# Antibody contacts with a halobacterial plasmid stabilization protein

The target is a plasmid stabilization protein from Halobacteria: MSQVSRRAYLSRSVLAVVGFVGLSGCSGAPEANSGTTETDGETPTATVSVGPDGEFVFTPGTDEPLTITAGTEVTFVWESDNHNIVVGNQPEGANWEGTPGDESELYDEGYTYEHTFDVPGEYHYWCEPHKSVGMIADIVVEA

The starting antibody Fv, with VH and VL each numbered sequentially, is: VH: QVQLQESGPGLVKPSETLSLTCAVSGHSISRRSHLGWIRQPPGRGLEWIGSIFQLGLTYTNPSLKSRATISVDTSKNQFSLKLNSVTAADTAVYYCARHSEGDLALEYWGQGTLVTVSS VL: DIQLTQSPSFLSASVGDRVTIICRASQGISNLLAWYQQKPGKAPKLLIYAASKLQSGVPSRFSGSGSGTEFTLTISSLQPEDFATYYCQQYFDLPFTFGQGTKVEIK

This is the structural model for those sequences.
């Protein structure tokens, strides 16, 4: 983080932005945020839409966390242009690096990215150029 | 078609508050709207003042040292700029604009309104 | 803050010329750069977004290229109505910033 004072000038509600987006985004959907489909004898899988309908969100993830079991392979599917995955906080021992390249490498509609989440805990991530507009998400991995 | 129109006083005294409103037509302001203010001193370049993004996320340029406040009135389909403690350096044409929904480029602009700060 | 520097700041050209304007960013901004045209007394008009995508209604003689830190706006055959000031703008990170502008005069 460069400067706290610079962040304050950019946003009156930096702290509220992060927490507010996650909380207020959850109120619109009646559907349970179940990202995991279990089939007998197979690795559990889940899908996250990246920028559906050109909106700056991960679905699930932004409005409601994606909740999965350890060992779940998550496929992220780009449904609009100019997004990436930059990983913030993650559990000790986890090694999620997000999308290839540095924070300026972006991917377009049709790109897919997979990661298997083996370490239980909470994972926080975002799209770098759209973080400020609320393209921030969470995954909860249960044991 | 989306249209934006600035309104407000064209003359403001130093140390007072500059207050402008942008009326939006052809589009209803919503939680997903991205709306901004840009200014241009006479004969000079463009400066981003700030924007409201989805879910009411509001950011202003640090160069304005927290003097700028941007707000939305969805019932009137308008958004506003207040700039406190103005000086002659704040004399500029002020534009309201709408960022594109799939990309944050400034797609729609108002015609601009000159605000002169003079004692 | 991400600084954008345009080259040249001023140019004079004839109708039919190929005109190239360069925008350099102080750090990587991927392709999140826009180009605007501004005629005297008018609001800026979006020409190019995402470095290279032509905005609807903009003549095809305008094109953009680049990614990372160096970007180019090209006018393939300058027309009399292209007399204007051109600005680049990054929207990769806040605060959003503009280049200082390039004034194009028609001889």
């Amino acid at each position: 983080m460069s400067q706290v004072s610079r962040r304050a000038y950019l946003s009156r509600s930096v702290l509220a932005v992060v927490g507010f987006v996650g909380l207020s985004g959850c109120s619109g959907a009646p559907e349970a945020n179940s990202g995991t489909t279990e089939t007998d004898g197979e690795t559990p899988t889940a899908t996250v839409s990246v920028g559906p309908d050109g909106e700056f969100v991960f679905t699930p993830g932004t409005d409601e966390p994606l909740t999965i079991t350890a060992g779940t392979e998550v496929t992220f599917v780009w449904e609009s242009d100019n997004h990436n995955i930059v990983v913030g906080n993650q559990p000790e021992g986890a090694n999620w690096e997000g999308t290839p390249g540095d924070e300026s490498e972006l991917y377009d509609e049709g790109y897919t990215y997979e990661h298997t989440f083996d370490v239980p805990g909470e994972y926080h991530y975002w799209c770098e150029p759209h973080k400020s507009v609320g393209m921030i998400a969470d995954i909860v991995v249960e044991a | 078609q989306v249209q934006l129109q600035e309104s407000g006083p064209g003359l403001v005294k130093p140390s007072e508050t500059l207050s402008l409103t942008c009326a939006v037509s052809g589009h209803s302001i919503s939680r997903r709207s991205h709306l901004g203010w840009i200014r241009q001193p006479p004969g000079r370049g463009l400066e981003w003042i700030g924007s409201i993004f989805q879910l009411g996320l509001t950011y202003t340029n640090p160069s304005l040292k927290s003097r700028a406040t941007i707000s939305v009135d969805t019932s009137k389909n308008q958004f506003s700029l207040k700039l406190n403690s103005v000086t002659a350096a704040d004399t500029a044409v002020y534009y309201c604009a709408r960022h594109s929904e799939g990309d944050l480029a400034l797609e729609y602009w108002g015609q601009g309104t000159l605000v002169t700060v003079s004692s | 803050d991400i600084q954008l520097t345009q080259s040249p700041s001023f140019l004079s050209a004839s109708v039919g010329d190929r005109v190239t304007i360069i925008c350099r960013a102080s750090q990587g901004i991927s392709n999140l750069l826009a180009w605007y045209q501004q005629k005297p007394g008018k609001a800026p008009k979006l020409l190019i977004y995402a470095a290279s995508k032509l905005q609807s209604g903009v003549p095809s003689r305008f094109s953009g290229s680049g990614s990372g830190t160096e970007f180019t706006l090209t006018i393939s055959s300058l027309q009399p109505e292209d007399f204007a000031t051109y600005y680049c703008q990054q929207y990769f990170d806040l605060p959003f910033t503009f280049g200082q502008g390039t004034k194009v005069e028609i001889k």

All structures and binding effects described here are predicted by computation, and none has been measured experimentally.

## The VL loops and VH position 59

The first variant, VH T58H with VL F92L, is expected to be a much weaker binder than the starting design, which is retained. The ring of VL F92, in CDR-L3, lies against target S104, E128 and P129, whereas leucine reaches only E128. VH T58 merely grazes target S11, and histidine finds no lasting partner. The pose shifts, breaking the hydrogen bonds from VH Q54 to the target V133 backbone and from VL N31 to target N82. Losing the ring is a plausible cause, although the two edits are not separated.

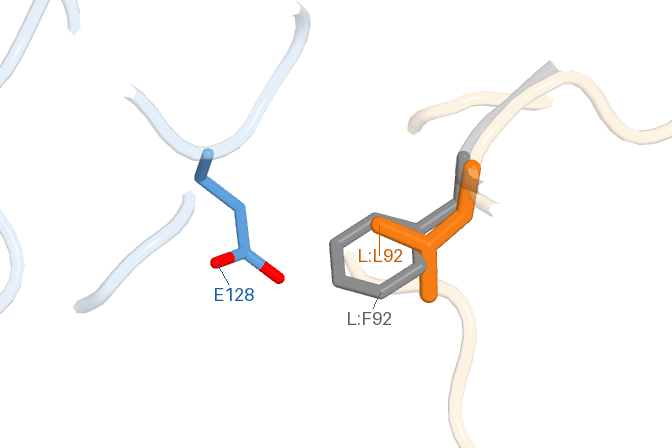
VL F92L beside target E128, with the old binder laid onto the new pose, the old side chain in gray, the new in orange and the target in blue. Only one of the repeated predictions is pictured each time, with dashes for its possible hydrogen bonds; the discussion ignores those that don't recur across predictions.

With VL S30E/L94P, predicted binding is also much weaker, and the starting design stands. Originally, VL S30 hydrogen bonds to the target S104 backbone and rests on target L106, while VL L94 lies against target S132. The variant cannot be placed reliably, so its contacts are unknown. Glutamate might be repelled by target E103 and E105, or proline might distort CDR-L3, but both explanations are conjecture.

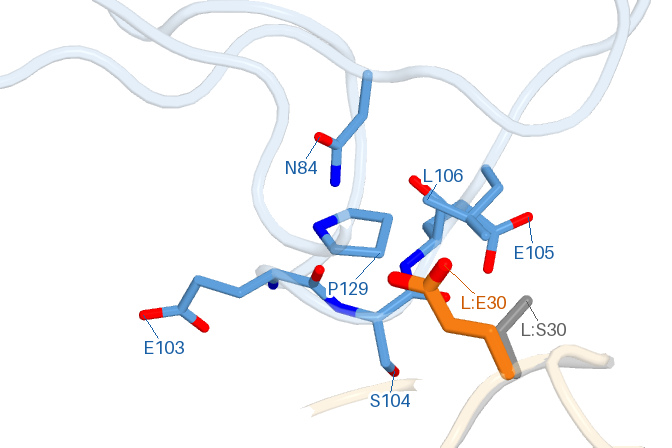
VL S30E, with the variant laid onto the earlier pose, near target E103, S104, E105 and L106.

VH Y59N is expected to help, and this variant becomes the best design so far. The CDR-H2 tyrosine both presses against target S132 and hydrogen bonds to its backbone. Asparagine keeps the bond without the packing, and the pose shifts. The shorter polar side chain may let the antibody settle more favorably while still satisfying that backbone group.

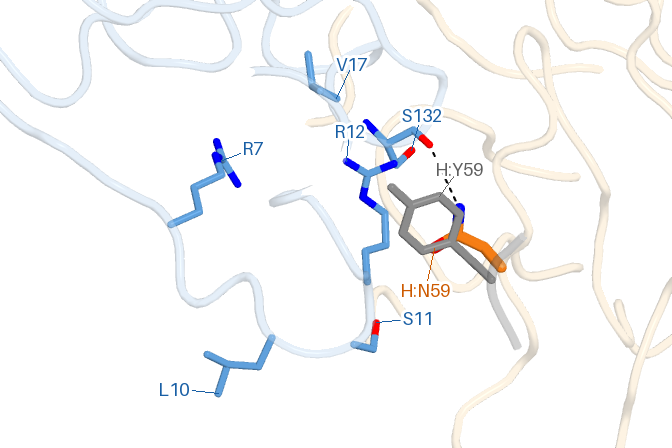
VH Y59N with target S132 and nearby target residues, including R7, S11 and R12.

## Around target G54, D81 and S132 to G134

Adding VH G102N and VL L94V improves predicted binding again, and both edits are carried forward. In CDR-H3, VH G102 skims target G54 and F56, and asparagine extends this light contact to target D53. Valine preserves the leucine's packing on target S132, while nearby VL F92 regains its contact with target E128. A compact side chain at VL 94 may help seat the ring, but neither edit can be credited alone.

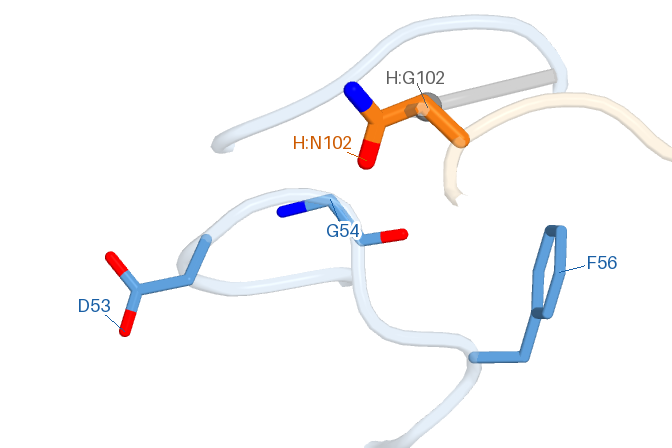
VH G102N beside target D53, G54 and F56.

Predicted binding is essentially unchanged by VH L57Y, so leucine stays. Leucine already covers target V133, and tyrosine covers both V133 and the adjacent G134. The wider footprint apparently adds little to the existing hydrophobic contact.

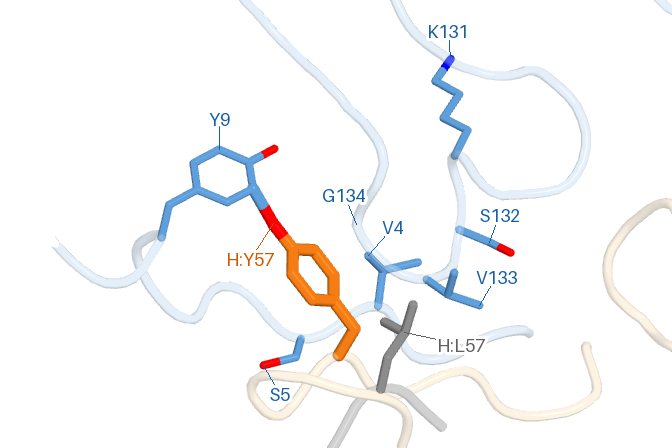
VH L57Y near target K131, S132, V133 and G134.

VL K53H is expected neither to help nor to hurt, and it is not kept. The CDR-L2 lysine forms a salt bridge with target D81, whereas the shorter, largely neutral histidine has no persistent contact. This bridge seems dispensable, perhaps because water competes effectively for both charges.

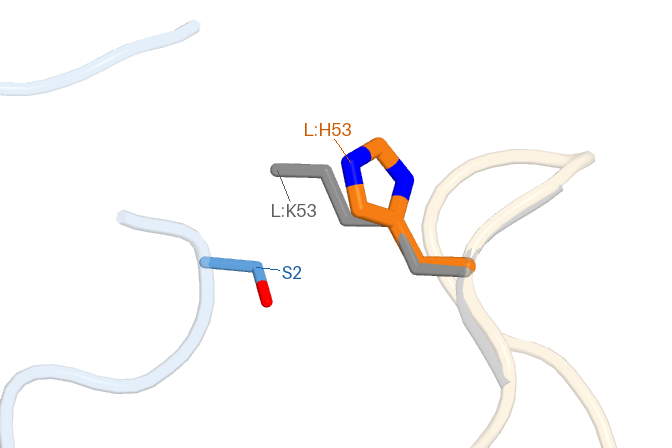
VL K53H and target S2, with the old binder laid onto the new pose.

The VL V94Q variant is expected to be a weaker binder than the best design so far, and valine remains. Glutamine trades packing against target S132 for a hydrogen bond to the same residue, and VL F92 loses contact with target E128. The new bond probably fails to repay the lost packing and the cost of ordering a longer, flexible side chain.

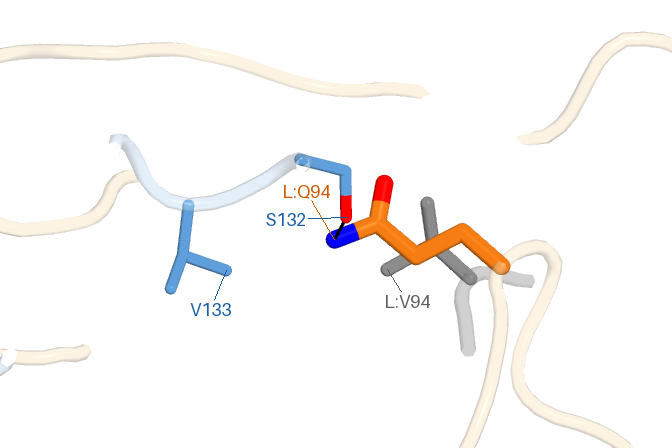
VL V94Q beside target S132 and V133.

VH E101Y leaves predicted binding about where it was and is set aside. Glutamate only brushes target G54 and F56. Tyrosine settles against target G54, as the neighboring VH N102 now does too, but closer contact with this glycine appears to be worth little.

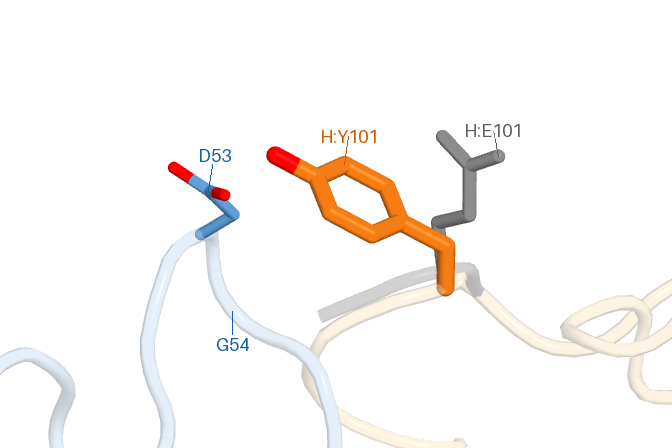
VH E101Y beside target D53 and G54.

## Packing by CDR-H3 and CDR-L3

VH L55Q/L104A is expected to hurt considerably, and neither edit is adopted. Glutamine turns a glancing contact with target D63 into a hydrogen bond, and VH Q54 gains a bond to the target G134 backbone. However, VH L104 spans target F56 and V133, while alanine reaches only F56. VL F92 also loses target E128. The likeliest reading is that removing hydrophobic bulk outweighs the added polar contacts, though the alanine is not tested alone.

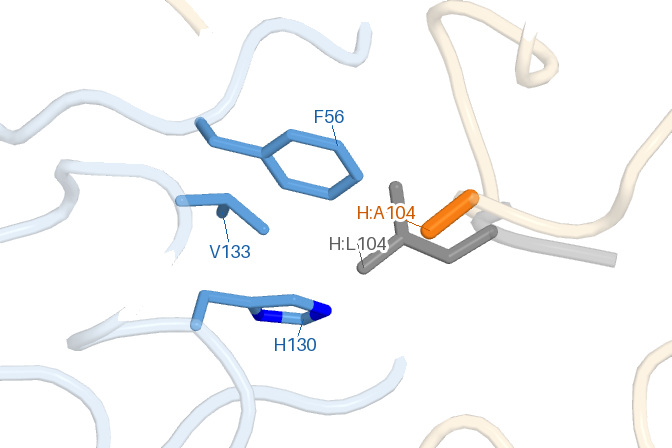
VH L104A among target F56, H130 and V133.

Predicted binding is sharply reduced when VH N59R is combined with VL F92V, so this pair is also dropped. Arginine leans on target S132 but lacks the asparagine's backbone hydrogen bond. Valine retains target P129 while giving up target S104 and E128, and the bond from VL N31 to target N82 disappears. Either edit could be responsible, but the resemblance to the first variant suggests that smaller aliphatic residues replace the VL F92 ring poorly.

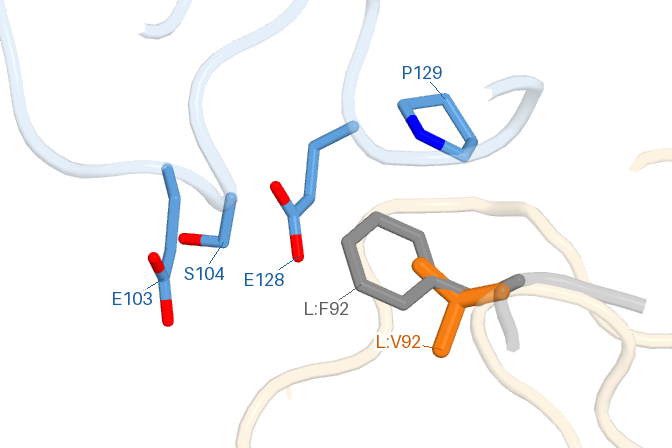
VL F92V near target E103, S104, E128 and P129.

## CDR-H2 and the contacts at target N82 and F56

The VH L57V variant is expected to bind about as well as the best design so far, which keeps its leucine. Both side chains rest against target V133. As with tyrosine, size seems to matter little here while that contact persists.

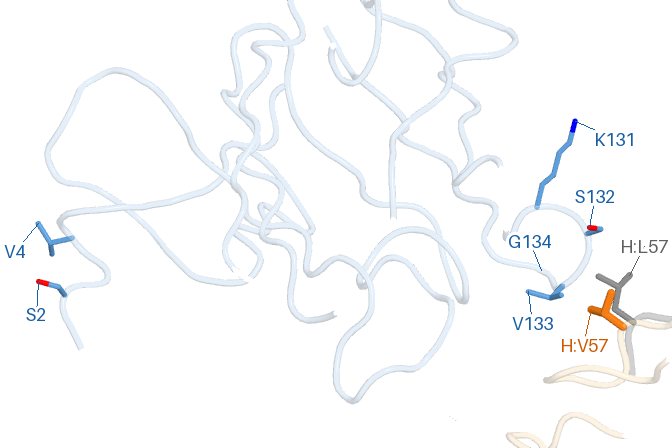
VH L57V near target S132, V133 and G134.

For VL N31S, predicted binding is likewise about the same, and asparagine is retained. Its hydrogen bond to target N82 vanishes with the shorter serine, while VH N102 gains packing against target G54. Loss of this bond is therefore unlikely, by itself, to explain the large declines in the variants that replace VL F92.

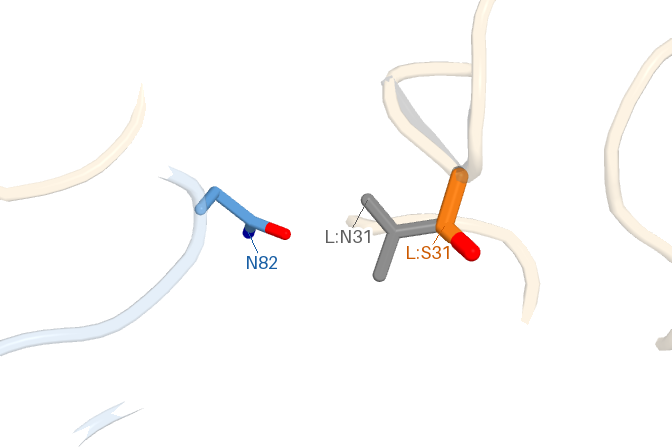
VL N31S beside target N82.

VH T60I has no appreciable effect on predicted binding and is not carried forward. Neither threonine nor isoleucine steadily engages the target, so the added hydrophobic surface presumably has no partner.

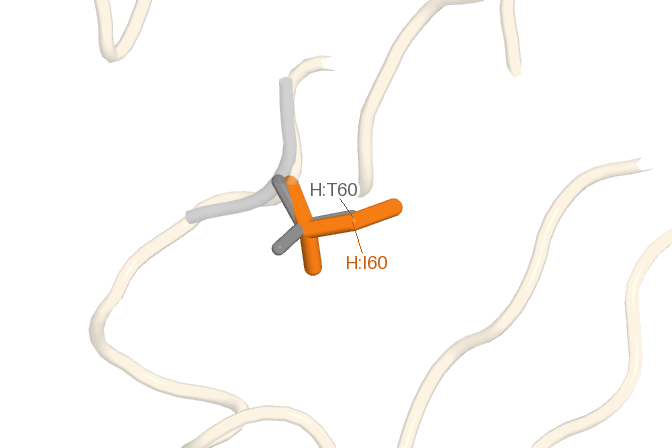
VH T60I, with no target residue close enough to be drawn.

With VH L57R, predicted binding is again effectively unchanged, and leucine stays. Arginine extends the packing from target V133 to G134, while VH N59 loses its hydrogen bond to the target S132 backbone. The aliphatic stem of arginine may stand in for leucine, and the lost bond is either offset or of modest value.

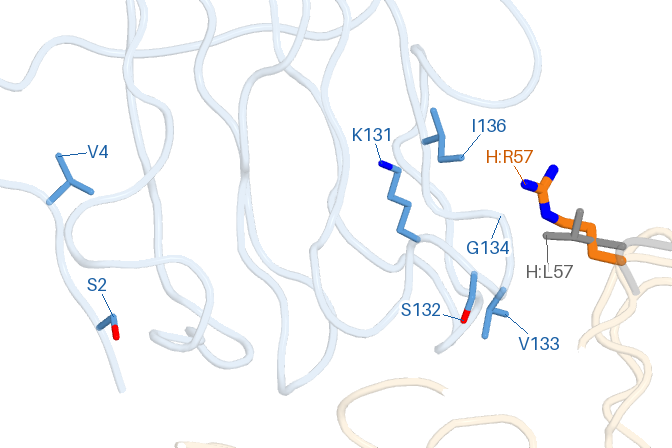
VH L57R near target S132, V133, G134 and I136.

VH L104F is expected to hurt and is rejected. Phenylalanine keeps the leucine's contacts with target F56 and V133 and adds target H130, while VL N31 loses its bond to target N82. These contacts do not readily explain the decline, since VL N31S tolerates the same loss. The rigid ring may fit less comfortably, which, with the alanine variant, would point to a site suited to an intermediate size.

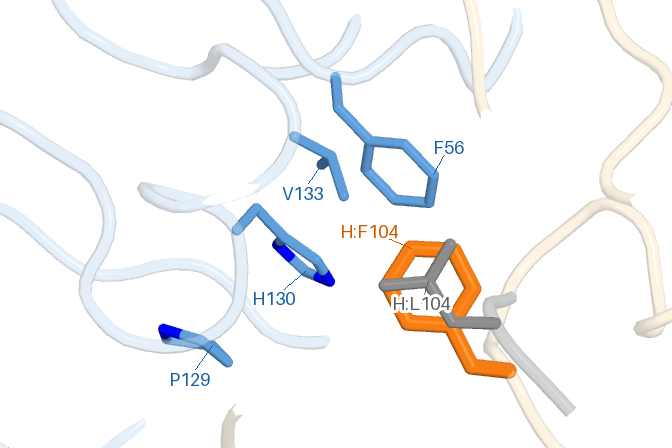
VH L104F among target F56, P129, H130 and V133.

The VH L55S/T60R variant is expected to be neither a stronger nor a weaker binder, and both edits are left behind. Serine gives up the leucine's faint contact with target D63, and arginine, like threonine before it, has no stable partner. The salt bridge between VH R32 and target E55 is also lost, with no evident net cost.

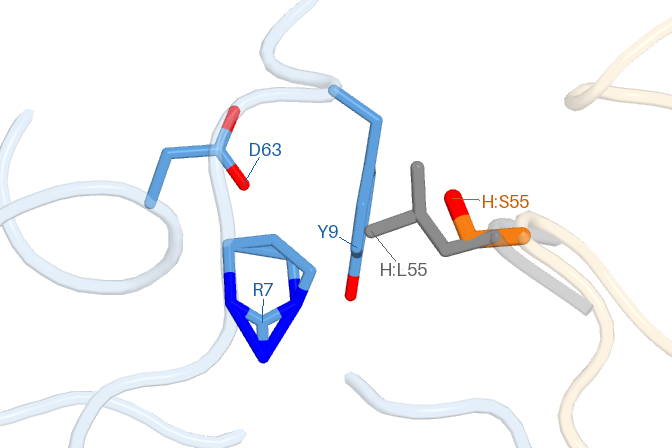
VH L55S near target R7, Y9 and D63.

Predicted binding is stronger with VH L55K, and the edit is kept. Where leucine scarcely reaches target D63, lysine forms salt bridges with both target E55 and D63. A long, positively charged side chain appears to suit this acidic pair. Neutral serine and glutamine cannot supply that charge, although each is tested only alongside another edit.

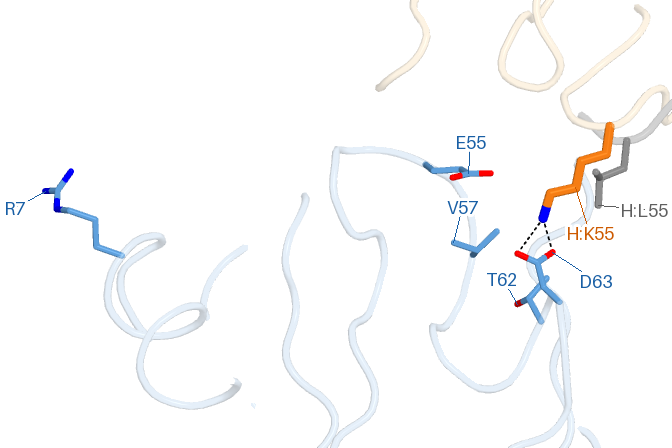
VH L55K near target E55, V57, T62 and D63.

## The interface as a whole

The best design overall carries VH L55K/Y59N/G102N and VL L94V. Its interface is confidently modelled, and it is expected to be a much stronger binder than the starting design.

Its sequence is: VH: QVQLQESGPGLVKPSETLSLTCAVSGHSISRRSHLGWIRQPPGRGLEWIGSIFQKGLTNTNPSLKSRATISVDTSKNQFSLKLNSVTAADTAVYYCARHSENDLALEYWGQGTLVTVSS VL: DIQLTQSPSFLSASVGDRVTIICRASQGISNLLAWYQQKPGKAPKLLIYAASKLQSGVPSRFSGSGSGTEFTLTISSLQPEDFATYYCQQYFDVPFTFGQGTKVEIK

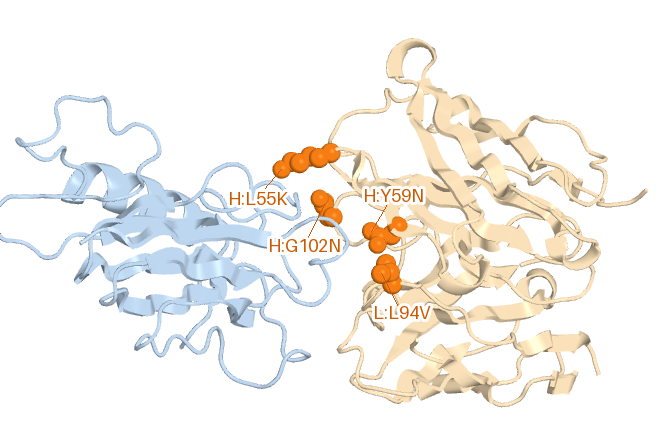
The final complex, with the target in pale blue, the binder in pale orange and side chains that differ from the start as orange spheres.

In this model the antibody grips target loops. VH H34, Q54 and L104 gather around target F56, VH F53 and L57 cover target V133, and VH Q54 hydrogen bonds to the backbone of both target residues. VH R32 lies against target E55 and bonds to the target D53 backbone. VL L32 rests on target N82, L106 and P129, while VL F92 spans target S104, E128 and P129.

The predictions favor a medium-sized aliphatic residue at VH 104 and a lysine at VH 55, facing target E55 and D63. Around target S132, they favor a short polar residue at VH 59 and a compact hydrophobic one at VL 94. They also favor keeping the aromatic ring at VL 92, though that evidence, like the evidence for asparagine at VH 102, comes only from paired edits. VH 57 accepts varied side chains that reach target V133, and VH 60, VH 101, VL 31 and VL 53 tolerate the replacements tried.

The predictions disfavor phenylalanine at VH 104 and glutamine at VL 94, even though each makes a new interaction. With less certainty about the individual edits, they also disfavor shrinking VH L104 or VL F92, placing arginine at VH 59, and combining glutamate at VL 30 with proline at VL 94.